# Nanobody mutations against a PilZ domain-containing protein

A proline in one of the target's loops, met by aromatic side chains from the starting nanobody, was the landmark of this binding site. The rest was mostly strands bearing hydrophobic side chains. The target was a PilZ domain-containing protein from an unclassified Polynucleobacter.

Target sequence: MVKSNPLRKSPTPRDRSPRVKATFPVHAKGGAKGMTQDISATGMFLELDANHKPGSIISFWVELDTPGAKMKLVCEAEVVRVEQADGKIKLGTKIINQELQAITE

Starting nanobody (VHH, 123 residues): QVQLVESGGGLVQAGGSLRLSCAASGFTFGELLAGWYRQAPGKEREFVAAIFHPLGSKYYADSVKGRFTISRDNAKNTVYLQMNSLKPEDTAVYYCAVFPPKLRSGSGTKFYWGQGTQVTVSS

Predicted starting complex, target first:
């Protein structure tokens, strides 16, 4: 126990931003619908009734219906994890591109 | 209990600047979508700016784009509105709002509003 490196600067497994639990409607390119489950600065965990595989790229938008301003968050993301439980498909995604846009009629 | 407290309003000459703050309490950690609205006398409350916290995406009403900047300090759970190049038509009570997650279609949406802060821009 006498040789430790007090200057070690190893990254921790928790360098990323905290994830925030949130459920917003999601619409995928191709028509699949679902909900967000949680969101971080770099990713989203989604429930979506569509089969995807890790490494694939998905395009979707998230509805953000606010008073006087209907908006969508338009996203392109890489699927990094697929989970299946109780007949539901959940996708861990890493956000590649994102843009907040107005929804016009 | 969620509380939102705006500050930073006041009287300023046209062309000047103000920085509004909105401090939130009663949350353990930050809200997802926060925004600024304003209401001039005799008018409906109108949207000014929004920020989607985890990703940092921002959206502005056309009337303020390029002059106003929304930002967020996650450590202080505070949202800001930097207002530059102010015009007399910017005179209004400014309200901060926090929007909880929207459920699927058919669900009511609860919003949390601050008390408002007066901004008066003299010509």
């Amino acid at each position: 126990m006498v040789k430790s490196n007090p200057l070690r600067k190893s990254p921790t497994p928790r360098d990323r931003s905290p994830r925030v639990k949130a459920t917003f409607p999601v619409h995928a390119k191709g028509g699949a619908k679902g909900m967000t489950q949680d969101i971080s600065a770099t990713g989203m965990f989604l429930e979506l009734d569509a089969n995807h595989k890790p490494g694939s790229i998905i395009s979707f938008w998230v509805e953000l219906d606010t008073p006087g301003a209907k908006m969508k968050l338009v996203c392109e993301a890489e699927v990094v994890r697929v989970e299946q439980a109780d007949g539901k498909i959940k996708l861990g995604t890493k956000i590649i591109n994102q843009e907040l846009q107005a929804i016009t009629e | 209990q969620v509380q939102l407290v705006e500050s930073g309003g006041g009287l300023v000459q046209a062309g000047g600047s103000l920085r509004l703050s909105c401090a939130a309490s009663g949350f353990t950690f930050g809200e997802l979508l926060a925004g600024w609205y304003r209401q001039a006398p005799g008018k409906e409350r109108e949207f000014v700016a929004a920020i989607f916290h985890p990703l940092g995406s921002k959206y502005y009403a056309d009337s303020v784009k390029g002059r106003f900047t929304i930002s967020r300090d996650n450590a202080k759970n505070t949202v800001y509105l930097q207002m530059n190049s102010l015009k007399p038509e910017d005179t209004a009570v400014y309200y901060c709002a926090v929007f909880p997650p929207k459920l699927r279609s058919g669900s009511g949406t609860k919003f949390y509003w601050g008390q408002g802060t007066q901004v008066t821009v003299s010509s």

All structures here were predicted, and all outcomes computed from their interfaces rather than measured. Numbering runs sequentially along each chain and follows no antibody scheme.

At the start, the binder's Y37, F99 and F111 surrounded that proline, target P67. CDR1 lay against target V20, F24, L64 and T66, while CDR2 covered the patch around target I39, L73 and Q98. Each round mutated the incumbent, the best design up to that point.

## Round 1: G30Y/L55F

Under G30Y/L55F, the predicted interface became far stronger, and the variant became the incumbent. In CDR1, Y30 rested against target V20, which glycine had only grazed. In CDR2, F55 kept leucine's packing with target A41, L73 and Q98 and added M44 and I95, though the backbone hydrogen bond to Q98 was lost. Both rings plausibly buried more hydrophobic surface, but their contributions could not be separated.

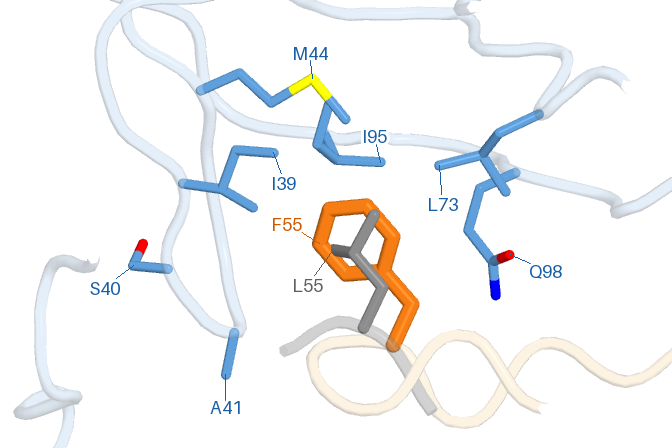
L55F beside target A41, M44, L73, I95 and Q98, with the old side chain gray, the new one orange and target residues blue. Here and below, any dashes link polar atoms that lie close in one sampled model; the discussion ignores those that don't recur across predictions.

## Round 2: L32F/P54K

After L32F/P54K, the binder was predicted to hold the target far more loosely than the incumbent did, and the pair was dropped. Binder L32 had contacted target V20 and F24, and binder P54 had contacted target I39. The variant could not be placed reliably, so crowding by the ring and a charge beside isoleucine were only possible causes.

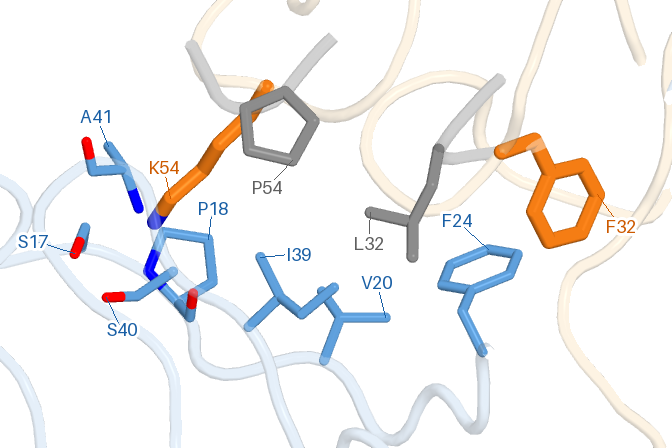
L32F/P54K laid onto the earlier design's pose, near target V20, F24 and I39.

## Round 3: P101G

Under P101G, predicted binding was essentially unaffected, and the incumbent stayed. In CDR3, P101 had touched target A22 and shared a backbone hydrogen bond with target T23, whereas glycine only brushed target V20 and K21. The contacts did not explain why these losses cost so little.

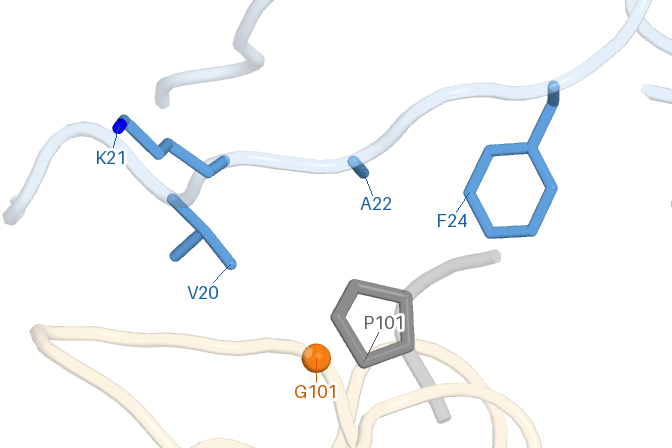
P101G with target V20, K21, A22 and F24.

## Round 4: F52Y/S57E

With F52Y/S57E, the modelled interface became far weaker, and neither mutation was kept. In CDR2, F52 had sat among target I39, L64 and L73, while S57 had hydrogen-bonded to target Q98 and touched L100. No dependable pose emerged for the variant. Burying a hydroxyl or a carboxylate near this greasy patch may have been costly.

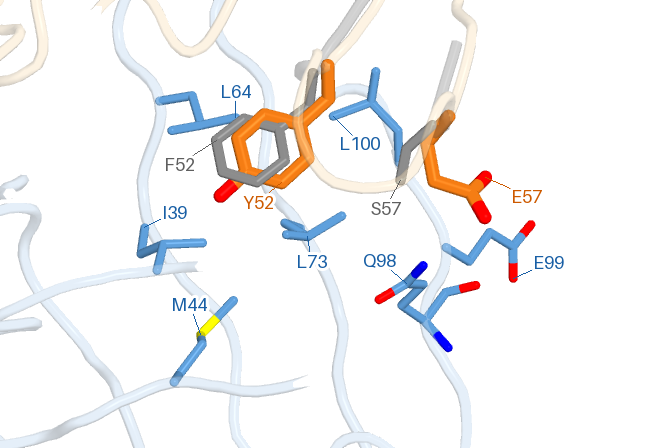
F52Y/S57E with target I39, L64, L73, Q98 and L100.

## Round 5: F52S/S57M

After F52S/S57M, the binder's predicted hold was far looser than the incumbent's, so the pair was discarded. Binder S52 still reached target L73 and hydrogen-bonded to Q98, but gave up I39 and L64. Binder M57 lay against target Q98 without serine's hydrogen bond, and the pose shifted. Together with round 4, this suggested that the site favored phenylalanine at 52, a small polar residue at 57, or both.

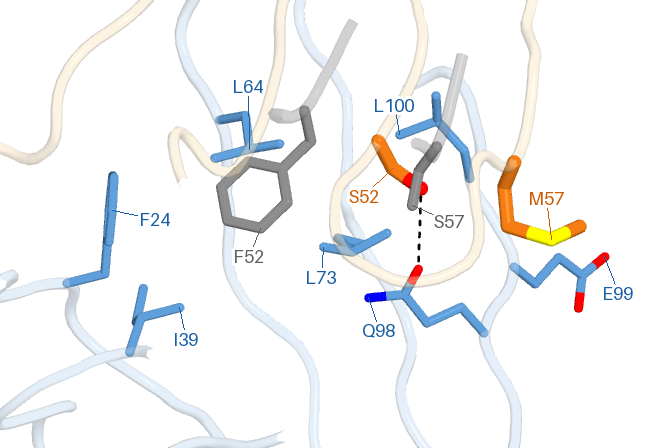
F52S/S57M with target I39, L64, L73 and Q98.

## Round 6: L33Y/F99M

Under L33Y/F99M, predicted binding was better, and both mutations were carried forward. Binder Y33 kept leucine's contact with target T66 but left L64. In CDR3, M99 reached target F24, whereas phenylalanine had faced T66 and P67. Binder K102, L103 and T109 gained contacts with target F24, K21 and D65, respectively, while some framework contacts disappeared. The pair may have let CDR3 settle more closely on the target.

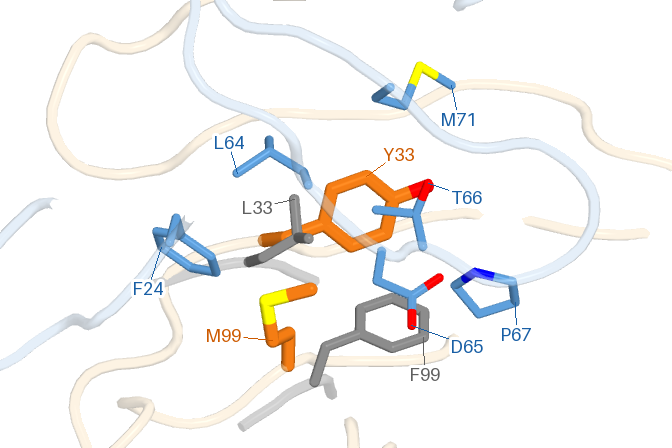
L33Y/F99M with target F24, L64, T66 and P67.

## Round 7: Y30N/F55D

Under Y30N/F55D, the computed interface became far weaker, and the incumbent stood. Binder Y30 had covered target V20, and binder F55 had nestled among target I39, A41, M44, L73, I95 and Q98. The variant's placement was uncertain. Aspartate would probably pay heavily to shed water in so nonpolar a pocket, though losing the tyrosine could also have mattered.

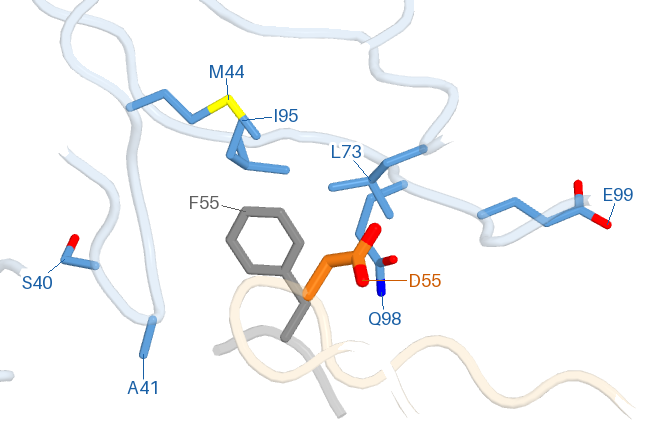
F55D laid onto the earlier design's pose, near target A41, M44, L73 and I95.

## Round 8: L103P

After L103P, the binder was predicted to grip more tightly than the incumbent, and replaced it. Proline kept leucine's contact with target K21. The gains lay elsewhere: binder K102 hydrogen-bonded to the backbone of target T23, and binder L32 reached target A22. Proline restricts backbone motion, so it may have held CDR3 in a shape suited to this strand.

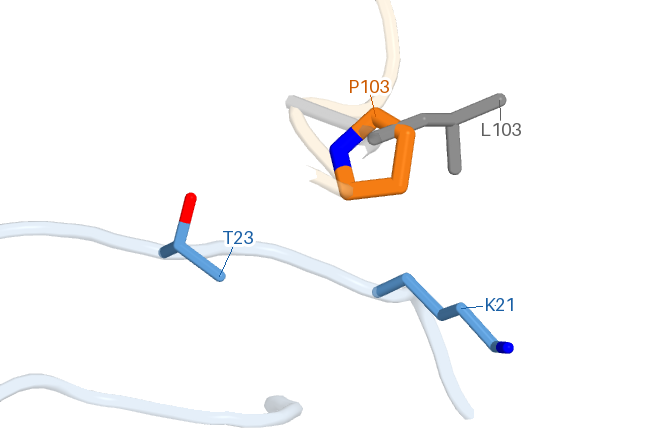
L103P with target K21 and T23.

## Round 9: R104G/S105G

Under R104G/S105G, modelled binding was worse, and the variant was set aside. Both original residues had hydrogen-bonded through their backbones to target T23. Binder G104 made no consistent contact, and G105 only skimmed T23. The pose shifted, and although binder G106 picked up a bond to T23, binder K102 lost its backbone pairing with target K21 and T23. A run of glycines may have left the loop too flexible.

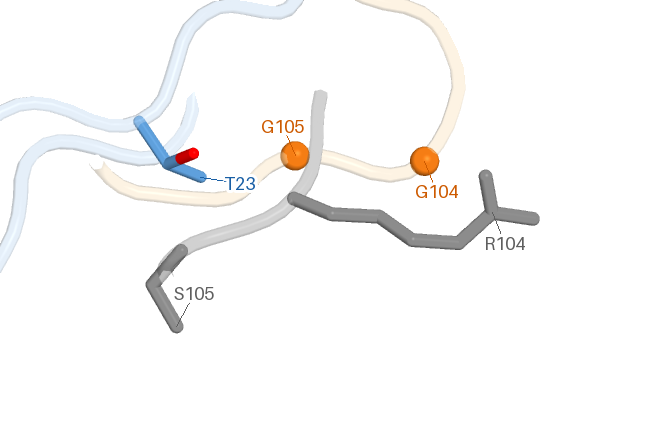
R104G/S105G near target T23, with the old binder laid onto the new pose.

## Round 10: M99F/R104N

With M99F/R104N, the predicted interface became far weaker, and the incumbent remained. Binder F99 touched target F24 as methionine had, while N104 lost arginine's backbone bond to target T23. Farther away, binder S57 lost its hydrogen bond to target Q98. Replacing R104 was common to this round and the previous one, which hinted that it mattered, but it was never changed alone.

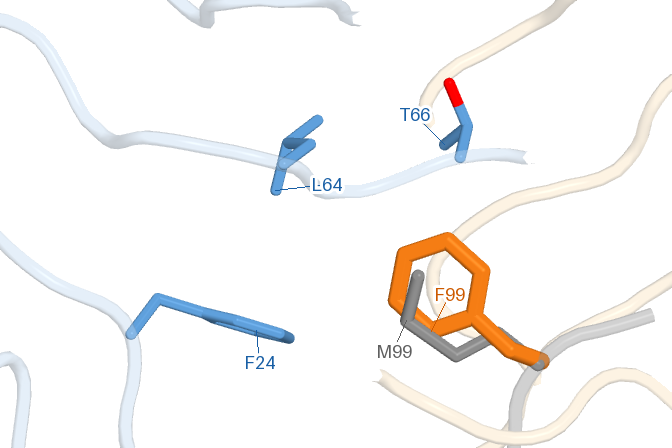
M99F with target F24, L64 and T66.

## Round 11: S57Y/P101M

After S57Y/P101M, the binder was expected to hold on far more loosely than the incumbent, and both mutations were dropped. Binder S57 had bonded to target Q98, and binder P101 had leaned on target V20. The variant had no trustworthy pose. Both replacements were bulkier, so crowding was a possible cause.

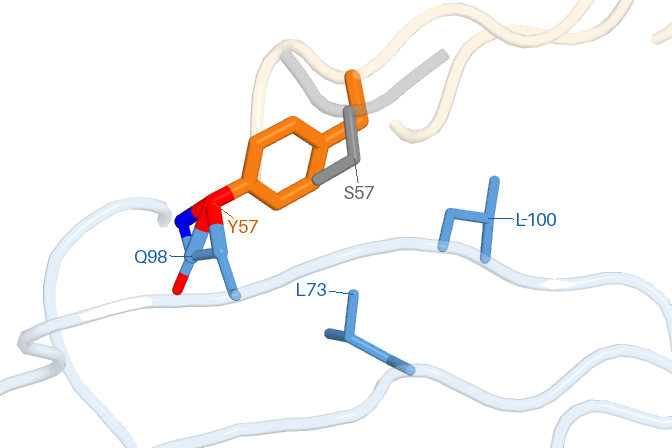
S57Y with target L73, Q98 and L100.

## Round 12: K58T

Under K58T, computed binding was about the same, and the mutation was not adopted. Lysine and threonine each just grazed target L100, suggesting that this CDR2 position lay at the margin of the interface.

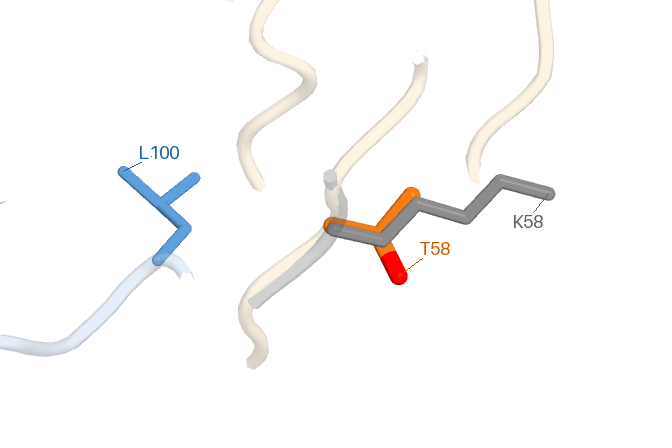
K58T with target L100.

## Round 13: S105G/F111N

Under S105G/F111N, the modelled interface became stronger, giving a new incumbent. Binder F111 had lain across target D65, T66 and P67, whereas N111 kept P67 and hydrogen-bonded to the backbone of D65. Binder G105 gave up serine's backbone bond to target T23. Elsewhere, binder Y33 gained target P67 and M71, and binder F52 gained target L100. The smaller amide may have let the target loop seat differently, though neither mutation was tested alone.

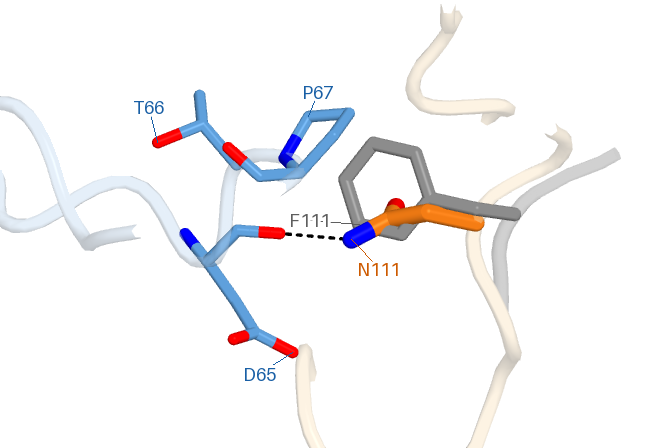
F111N with target D65, T66 and P67.

## Round 14: Y59L

After Y59L, the binder was predicted to hold about as tightly as the incumbent, which stayed. Leucine met the same target residues as tyrosine: M71, L100, Q101 and A102. Hydrophobic bulk apparently sufficed here, without a ring or hydroxyl.

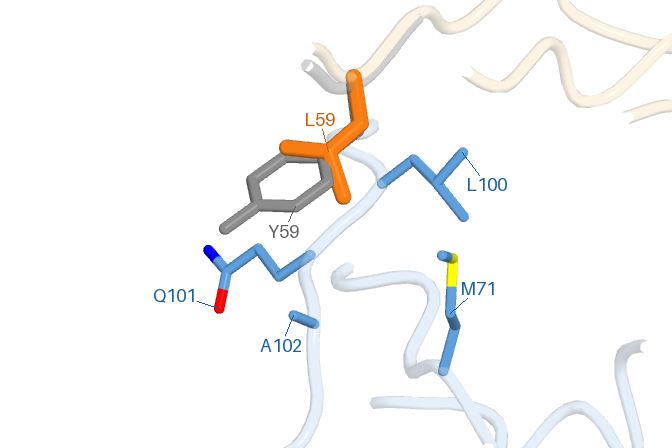
Y59L with target M71, L100, Q101 and A102.

## Round 15: Y33I

Under Y33I, predicted binding was far worse, so tyrosine was retained. Binder Y33 had spanned target T66, P67 and M71, whereas isoleucine reached L64 and T66. Binder K102 also lost its backbone pairing with target K21. This single mutation suggested that a shorter, branched side chain could not replace the ring's reach along the target loop.

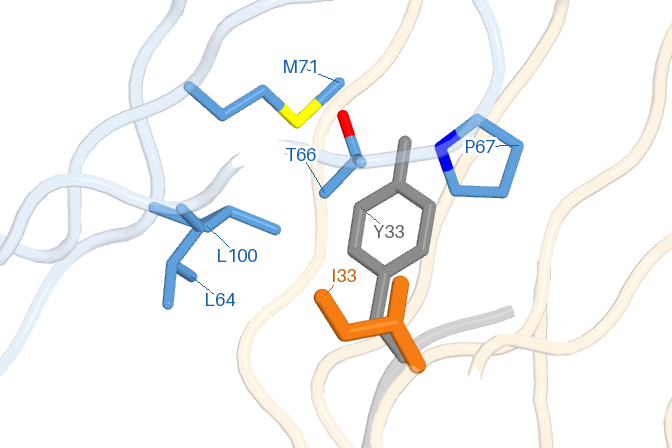
Y33I with target L64, T66, P67 and M71.

## Round 16: Y33R/F52Y

With Y33R/F52Y, the computed interface became far weaker, and the pair was rejected. Binder Y33 had supported the target's P67 loop, and binder F52 had contacted target I39, L64, L73 and L100. The new pose was too uncertain to interpret. Either the charge or the hydroxyl might have suited these largely nonpolar surroundings poorly.

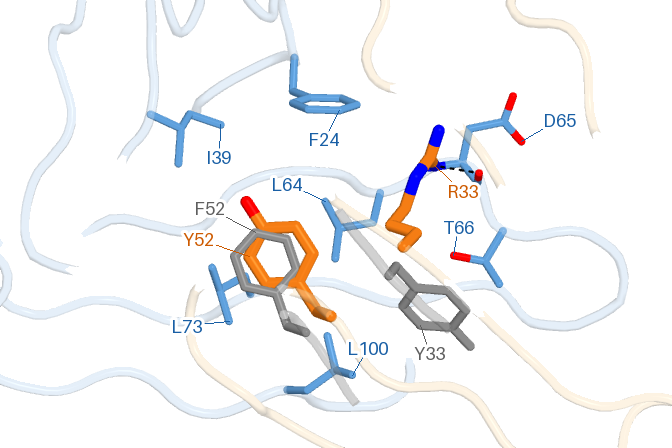
Y33R/F52Y with target I39, L64, T66, L73 and L100.

## Round 17: S107T

After S107T, the predicted hold was about as tight as before, and the incumbent was unchanged. Binder S107 had only brushed target D65, and threonine made no lasting contact, so there was probably little to lose.

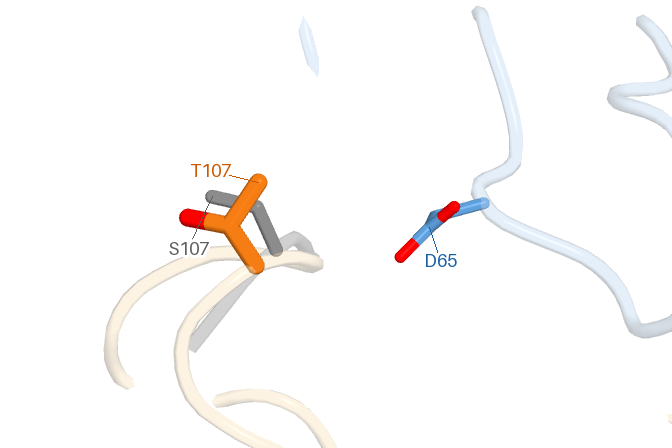
S107T with target D65.

## Round 18: V98I/N111Y

Under V98I/N111Y, modelled binding was worse, and neither mutation was kept. Binder I98 lost valine's faint contact with target P67. Binder Y111 kept the bond to the target D65 backbone, added another to D65, and lay along D65, T66 and P67. However, binder Y33 lost target M71, M99 lost target D65, and K102 lost its pairing with target K21. The added bulk may have bought local contacts at the expense of the wider fit.

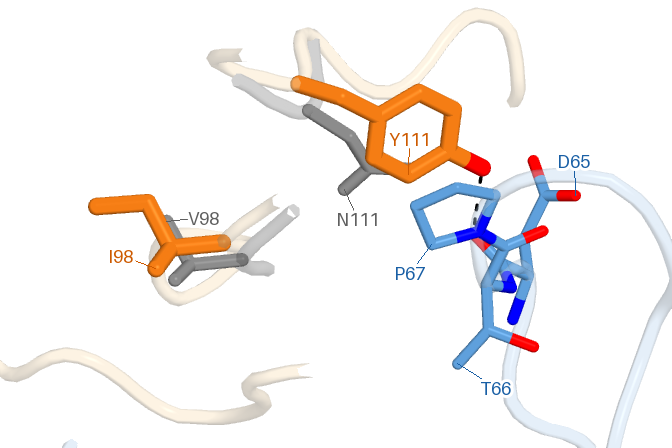
V98I/N111Y with target D65, T66 and P67.

## The final design

The best design came from round 13 and carried G30Y/L33Y/L55F/F99M/L103P/S105G/F111N. It was predicted to bind far better than the start, with a confidently modelled interface.

Final sequence: QVQLVESGGGLVQAGGSLRLSCAASGFTFYELYAGWYRQAPGKEREFVAAIFHPFGSKYYADSVKGRFTISRDNAKNTVYLQMNSLKPEDTAVYYCAVMPPKPRGGSGTKNYWGQGTQVTVSS

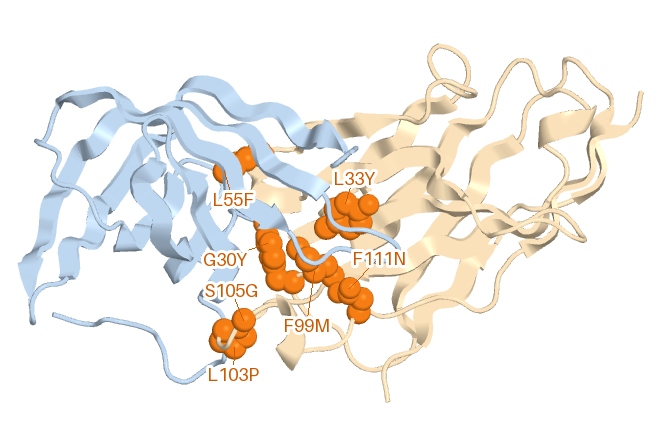
The final complex, with the target pale blue, the binder pale orange and side chains that differ from the start as orange spheres.

## What this target wanted from a binder

The predictions favored aromatic residues over the hydrophobic strands: binder F55 in the pocket around target M44, L73 and I95, binder F52 against target I39 and L64, and binder Y30 on target V20. Nearby, the binder's small S57 bonded to target Q98. The evidence for these positions came from paired mutations.

At the target's P67 loop, the predictions favored binder Y33, strongly so over isoleucine, in a design with flexible M99 and compact, polar N111. Along target K21 and T23, they favored binder P103, next to a K102 that paired with the strand's backbone and formed a salt bridge with target D65.

Binder positions 58, 59, 101 and 107 each tolerated a substitution without predicted gain. The predictions disfavored variants that brought charged or polar groups to binder positions 52, 54 or 55, enlarged S57, or replaced R104, although each such change came with a second mutation.